The binder covers a surface of the putative thymidylate synthase from Methanothermobacter marburgensis where aromatic side chains from loops and a helix lie among lysines, arginines and acidic residues. It is a 64-residue minibinder that meets this surface with two helices and the loop between them. All structures here are computed, and every effect on binding is a prediction drawn from them, not a measurement.

Target sequence: AYEISVDEIAEGWLKLVEKIMSDGREIRDERGSLTREVMNTVVTIKNPLGRSGDFYHLPARSLINIRVPEGYFWSGEKLEKYSEQFLSDDRKGFVYTYGNRLRAHFGVDQVDRAIERLKNCKESRRATMVTWDPKIDTESDEVPCMILVDFKVREGRLFTTALWRSHDIYGAWFPNAVGLAYLADHVASEVGVEVGHITIHSISAHIYEVNFKEAKEVIKNG

Starting binder: SIEEAIEELKEILSAVEDEWVEYYFYNIEINEDSDMKEVDATLKTLSDVQNALLEAISKLEELL

Predicted starting complex, target first:
Amino acid sequence: AYEISVDEIAEGWLKLVEKIMSDGREIRDERGSLTREVMNTVVTIKNPLGRSGDFYHLPARSLINIRVPEGYFWSGEKLEKYSEQFLSDDRKGFVYTYGNRLRAHFGVDQVDRAIERLKNCKESRRATMVTWDPKIDTESDEVPCMILVDFKVREGRLFTTALWRSHDIYGAWFPNAVGLAYLADHVASEVGVEVGHITIHSISAHIYEVNFKEAKEVIKNG
Amino acid sequence: SIEEAIEELKEILSAVEDEWVEYYFYNIEINEDSDMKEVDATLKTLSDVQNALLEAISKLEELL
């Protein structure tokens, strides 16, 4: 297990990459691809909107200004496009999307329900959303990696915790952290509170061999 | 016009970025059995196209 608190998303990502590359165990996935893995990583990001409070400019939101590590391929408009799907119920022909699972799949809009619950009782411990559908996902190969998102409001700030059963740290953790921050910002705005810490728990945190060289270069440059 | 060319390139850029994100989402998030070597190569190629479009747009903007 590995637990850290960091100031910004990029710092958390770099520390995760470093930890997995230095201490990860070599393991092959179901397809035989080599990975390095650390089980149960928990990263708390204290300032998920960035030091200036800015995000890259999203179409319906304030500017987002998250410092992207040099050499990393997630940036700019791709991050914005990816982040928007966290709140969209449009499945776009995919088996699932996170936004669809959160807002439509179960016949309820869990995002709006969580917002209403927090408006009615700021201290509520019941503002939890799930993406995993036991009726279909237990027999499918294409299942959500992000399983659960939970919100707590304390001292006028929204604290968000999310659980990933499987997380490609090099390729996916960073845009998922940004997308989760986008979701958290939406909820906080609707509830009328500030965005607090975001905590991401990744049960299988891994880096694929195809990314080992780039991961090592990012560590040297970070 | 130069302005019209820039606008057309921006539309193509947006389509490439859409394709990148959709390809990423299916092959990294949804399909955990993807050929990661092929996925990485494809994403890098799309990123190279994105960067070339950004450079072309930047160059044309210098003429305004």

Mutations always refer to the binder. Each candidate is built on and compared with the incumbent, the best design so far.

## Candidate 1: D40F

Binder D40, in helix 2, touches target V210 and hydrogen-bonds to N211, close to the like charge of E214. The predicted grip of the D40F variant tightens slightly, and it becomes the incumbent. The ring rests against target F73, V210 and N211, probably trading charge repulsion for nonpolar contact.

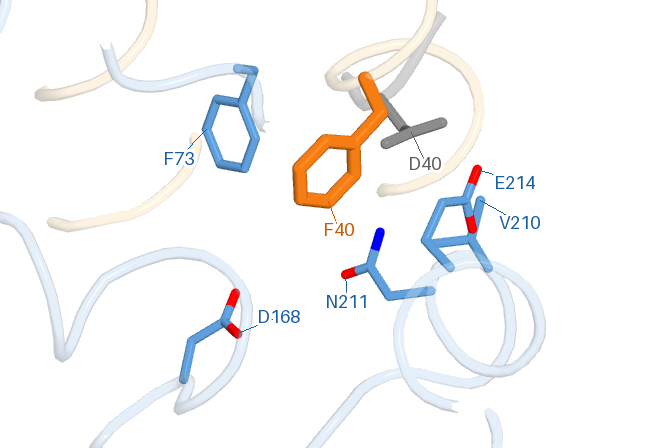
D40F (old side chain gray, new orange) beside target F73, V210, N211 and E214 (blue). In every panel, a dashed line is a polar contact in that particular model; the text goes by what most predictions agree on, which may be fewer bonds.

## Candidate 2: V21W/F25T/K37L

In helix 1, V21 touches target K78 and Y82, while F25 lies against target Y82, F94, Y96 and T97. K37, in helix 2, meets target V210. With these mutations, the predicted verdict for binding is severe impairment. W21 adds target W74 and K81 and L37 keeps its partner, but T25 retains only target F94. Losing a ring at 25 or crowding at 21 could be responsible.

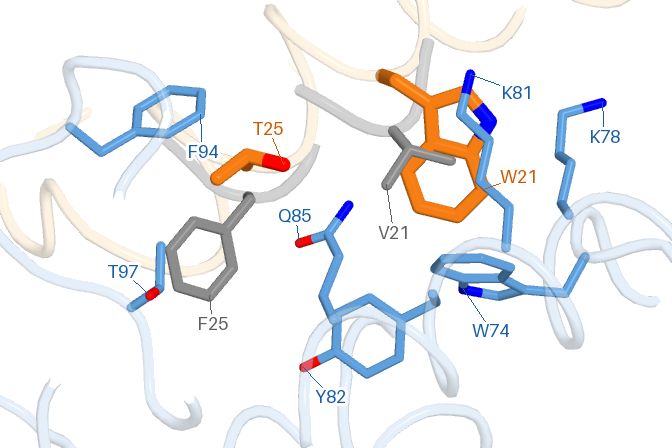
V21W and F25T with target W74, K78, K81, Y82 and F94.

## Candidate 3: E29T/I30K/D35F

Late in helix 1, E29 hydrogen-bonds to target Y82, Y98 and N176, and I30 contacts target F94, Y96 and E142. Loop residue D35 grazes target R31. Against the target, E29T/I30K/D35F is expected to make a far worse binder. The variant cannot be placed reliably, so its contacts are unknown, though shortening 29 and charging 30 plausibly disrupt both hydrogen bonding and packing.

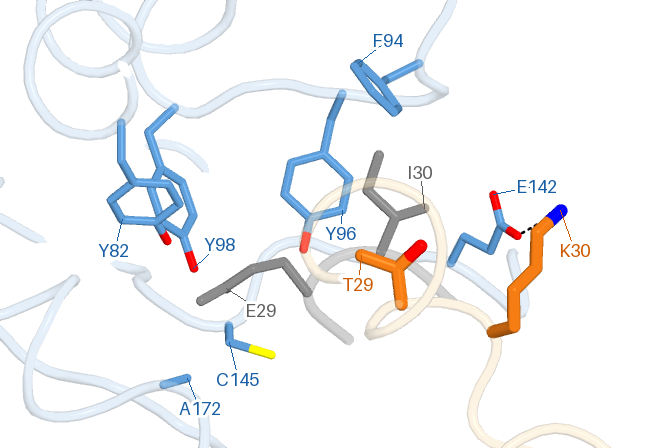
E29T and I30K with target Y82, F94, Y96, Y98 and E142.

## Candidate 4: D35Q/M36L

Binder D35 sits at the edge of target R31, and M36, in helix 2, rests on target Y208. The modeled grip of this variant loosens. Q35 finds no lasting partner, while L36 touches target Y208 and V210. Removing a negative charge near arginine may matter, or branched leucine may fit less well than flexible methionine.

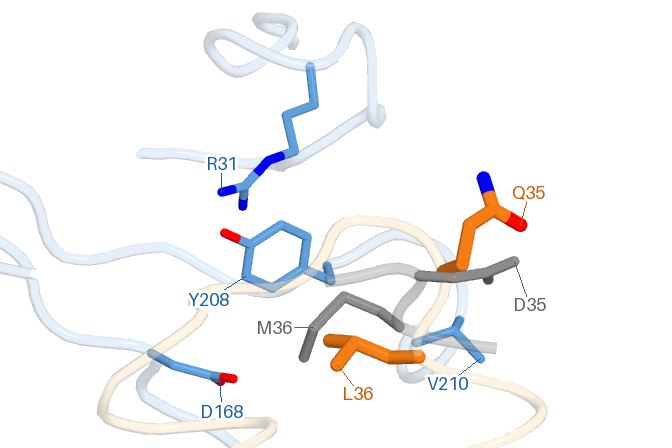
D35Q/M36L with target R31, Y208 and V210.

## Candidate 5: Y24V/I30M

In helix 1, Y24 contacts target W74, Y82 and A172, and I30 lies on target F94, Y96 and E142. If Y24V/I30M is introduced, the computed verdict is probable impairment. M30 keeps its neighbors and adds target V95, whereas V24 reaches only target W74. Valine may be too small to fill the space the ring occupies, although the mutations are not separated.

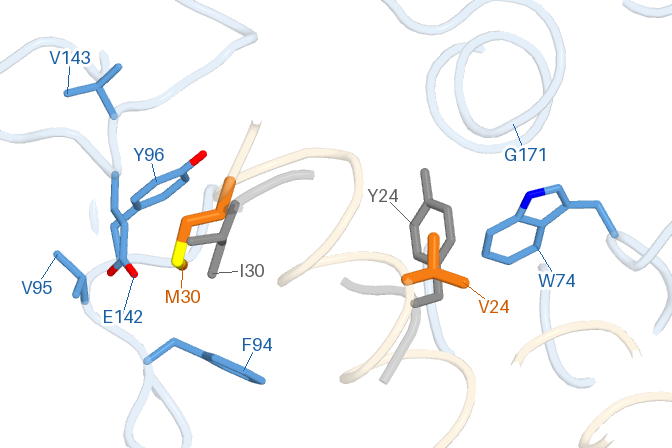
Y24V/I30M with target W74, F94, V95, Y96 and E142.

## Candidate 6: F25H

Binder F25 occupies the patch formed by target Y82, F94, Y96 and T97. F25H makes for an essentially unchanged binder in the prediction, so the D40F design remains the incumbent. Histidine touches target Q85, F94 and T97, suggesting that a smaller, more polar ring can serve here.

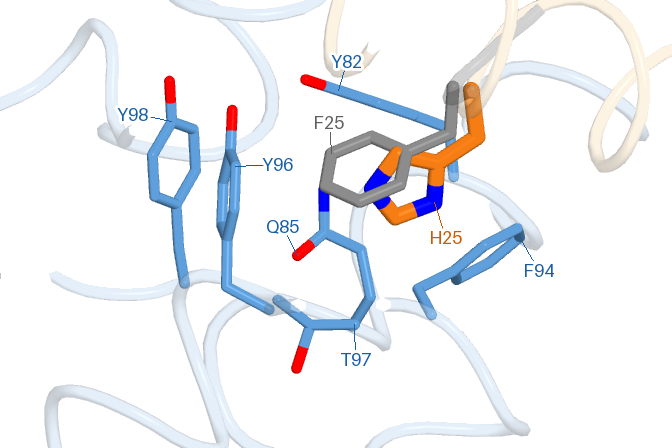
F25H with target Y82, Q85, F94, Y96 and T97.

## Candidate 7: V21W/E22V/Y26R

Along helix 1, V21 meets target K78 and Y82, E22 and Y26 both touch target F94, and Y26 hydrogen-bonds to target E142. The predicted grip loosens greatly. W21 leaves target K78 and extends toward Q85, K92 and F94. Binder V22 stays on target F94, but R26 only brushes it and lacks the hydrogen bond. Both V21W candidates fare badly, hinting that the site lacks room for tryptophan, but neither isolates it.

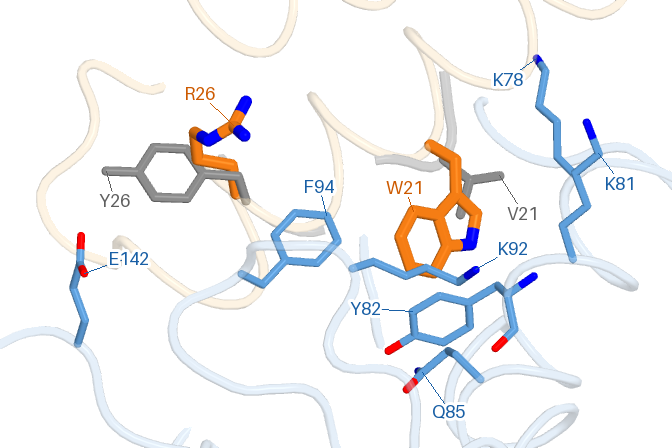
V21W and Y26R with target K78, Y82, K92, F94 and E142.

## Candidate 8: E17Q/F40Y

E17, in helix 1, lies against target K78 and K81, and binder F40 contacts target F73, V210 and N211. With E17Q/F40Y, the predicted verdict is improvement, and this design becomes the incumbent. Q17 keeps the same neighbors. Y40 preserves the ring's contacts, adds target G171 and hydrogen-bonds to target D168. These additions make tyrosine the likelier contributor, though a share for Q17 cannot be excluded.

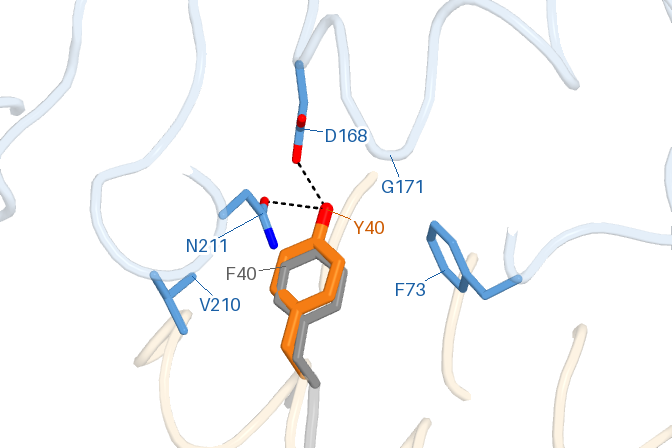
F40Y with target F73, D168, G171, V210 and N211.

## Candidate 9: E22N

Binder E22 leans on target F94 from helix 1. E22N is predicted to make a binder of about equal strength and is not kept. Asparagine holds the same contact, which apparently does not depend on charge.

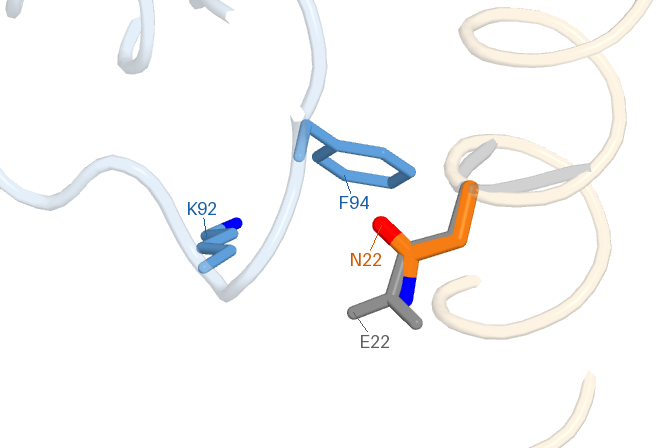
E22N with target K92 and F94.

## Candidate 10: E22N/F25H

Binder E22 and F25 share target F94, with F25 also touching target Y82, Y96 and T97. The computed grip neither tightens nor loosens appreciably, and the incumbent stands. N22 keeps its contact, and H25 exchanges target Y96 for Q85. The patch seems to tolerate both polar replacements together.

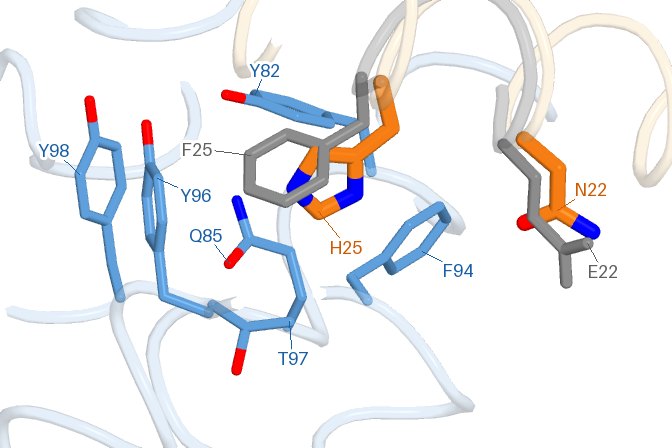
E22N/F25H with target Y82, Q85, F94, Y96 and T97.

## Candidate 11: F25H

F25H now appears alone in the incumbent carrying Q17 and Y40, replacing the ring that contacts target Y82, F94, Y96 and T97. The predicted verdict is essentially no change, and F25 stays. H25 touches target Y82, Q85, F94 and T97, probably preserving enough packing to match phenylalanine.

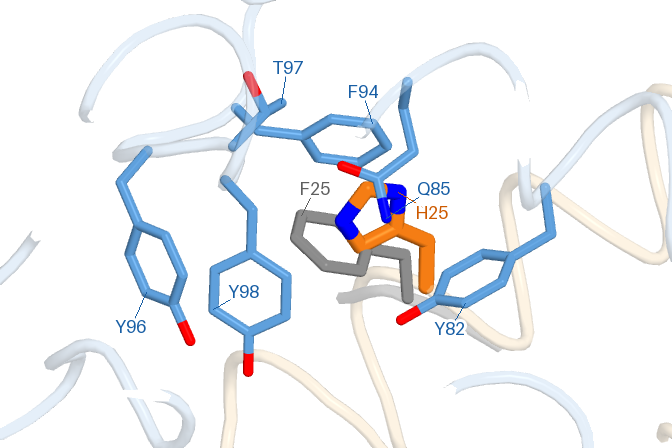
F25H among target Y82, Q85, F94 and T97.

## Candidate 12: Y24F/Y40H

Binder Y24 sits against target W74, Y82 and A172. Binder Y40 contacts target F73, G171, V210 and N211 and hydrogen-bonds to D168. Y24F/Y40H makes for a roughly unchanged binder as modeled and is not adopted. F24 adds target G171, while H40 keeps only target F73 and V210. Either both hydroxyls are dispensable, or a gain at one site offsets a loss at the other.

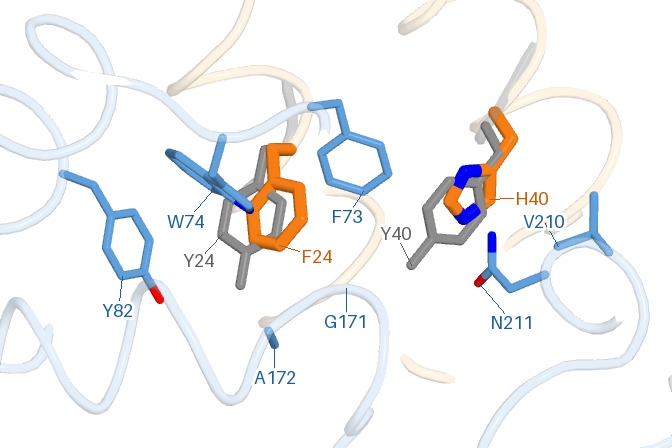
Y24F/Y40H with target F73, W74, Y82, G171 and V210.

## Candidate 13: W20F/Y40E

W20, in helix 1, contacts target F73, W74 and K78, while binder Y40 also touches target F73 and bonds to D168. The predicted grip of this variant loosens sharply. Neither new side chain reaches target F73, and E40 is left touching target V210 and hydrogen-bonding to N211. A likely cause is the exchange of a ring for an acid near target D168, although W20F may contribute.

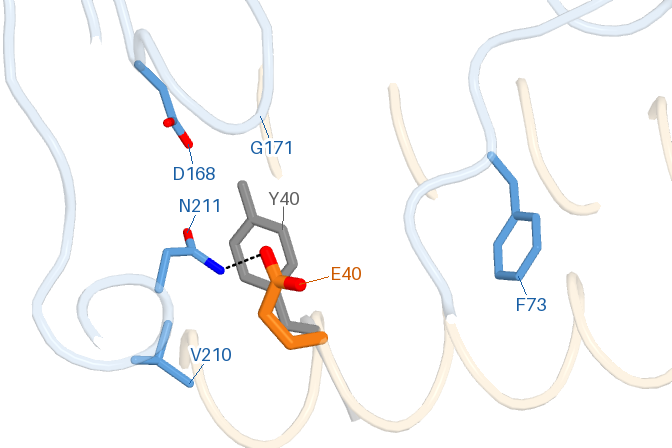
Y40E with target F73, D168, G171, V210 and N211.

## Candidate 14: W20F/Y24F/F25H

On helix 1, W20 touches target F73, W74 and K78; Y24 touches target W74, Y82 and A172; and F25 touches target Y82, F94, Y96 and T97. If all three are mutated, the predicted verdict is improvement, giving a new incumbent. F20 keeps the tryptophan's partners, F24 adds target G171, and H25 leaves target Y82 but hydrogen-bonds to the backbone of target Y96. Smaller rings may settle better together, even though binder Y26 and E29 lose hydrogen bonds. No single mutation can be credited, but the tolerance of F20 points to Y40E as the liability in candidate 13.

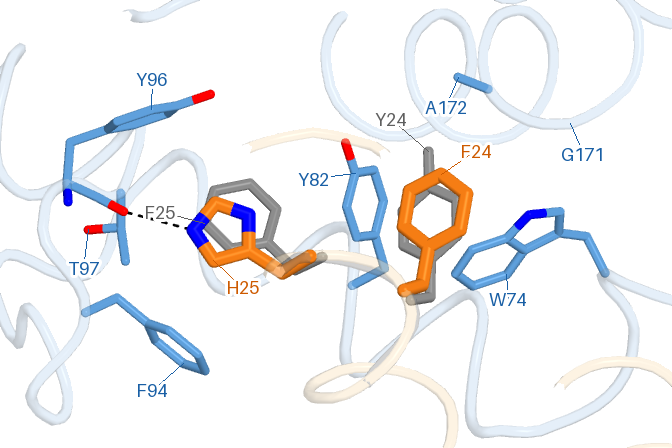
Y24F and F25H with target W74, Y82, F94, Y96 and G171.

## What the target wants

Candidate 14 is the best design overall. It carries E17Q/W20F/Y24F/F25H/D40Y and is predicted to bind far better than the start, with a confidently modeled interface.

Final binder: SIEEAIEELKEILSAVQDEFVEYFHYNIEINEDSDMKEVYATLKTLSDVQNALLEAISKLEELL

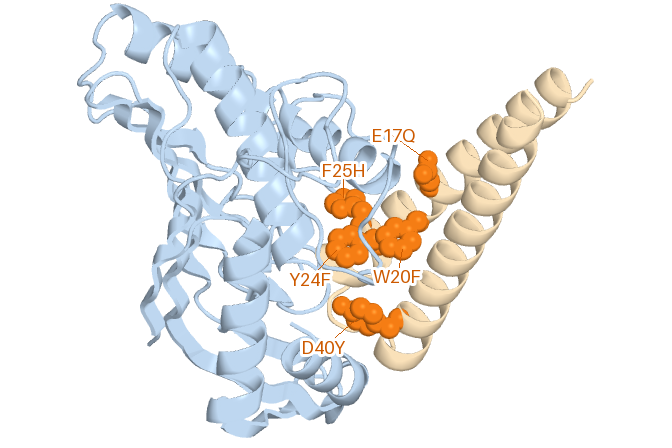
The final complex, with the target pale blue, the binder pale orange and side chains that differ from the start as orange spheres.

The predictions favor rings at binder positions 20, 24 and 25, facing target F73, W74, Y82, F94 and Y96. Phenylalanine at 20 and 24 with histidine at 25 does best, although F25H alone is neutral. Position 40 favors an uncharged ring against target F73 and V210, with tyrosine also reaching D168.

The best design retains compact V21, hydrogen-bonding E29, nonpolar I30 and M36, and E32, which forms a salt bridge with target R165 but is never varied. Binder Q17 lies along target K78 and K81, and position 22 accepts glutamate or asparagine.

The predictions argue against an acid at 40. On the weaker evidence of combined mutations, they also disfavor tryptophan at 21, small branched residues at 24 or 25, and the changes E29T/I30K/D35F and D35Q/M36L around the binder's loop.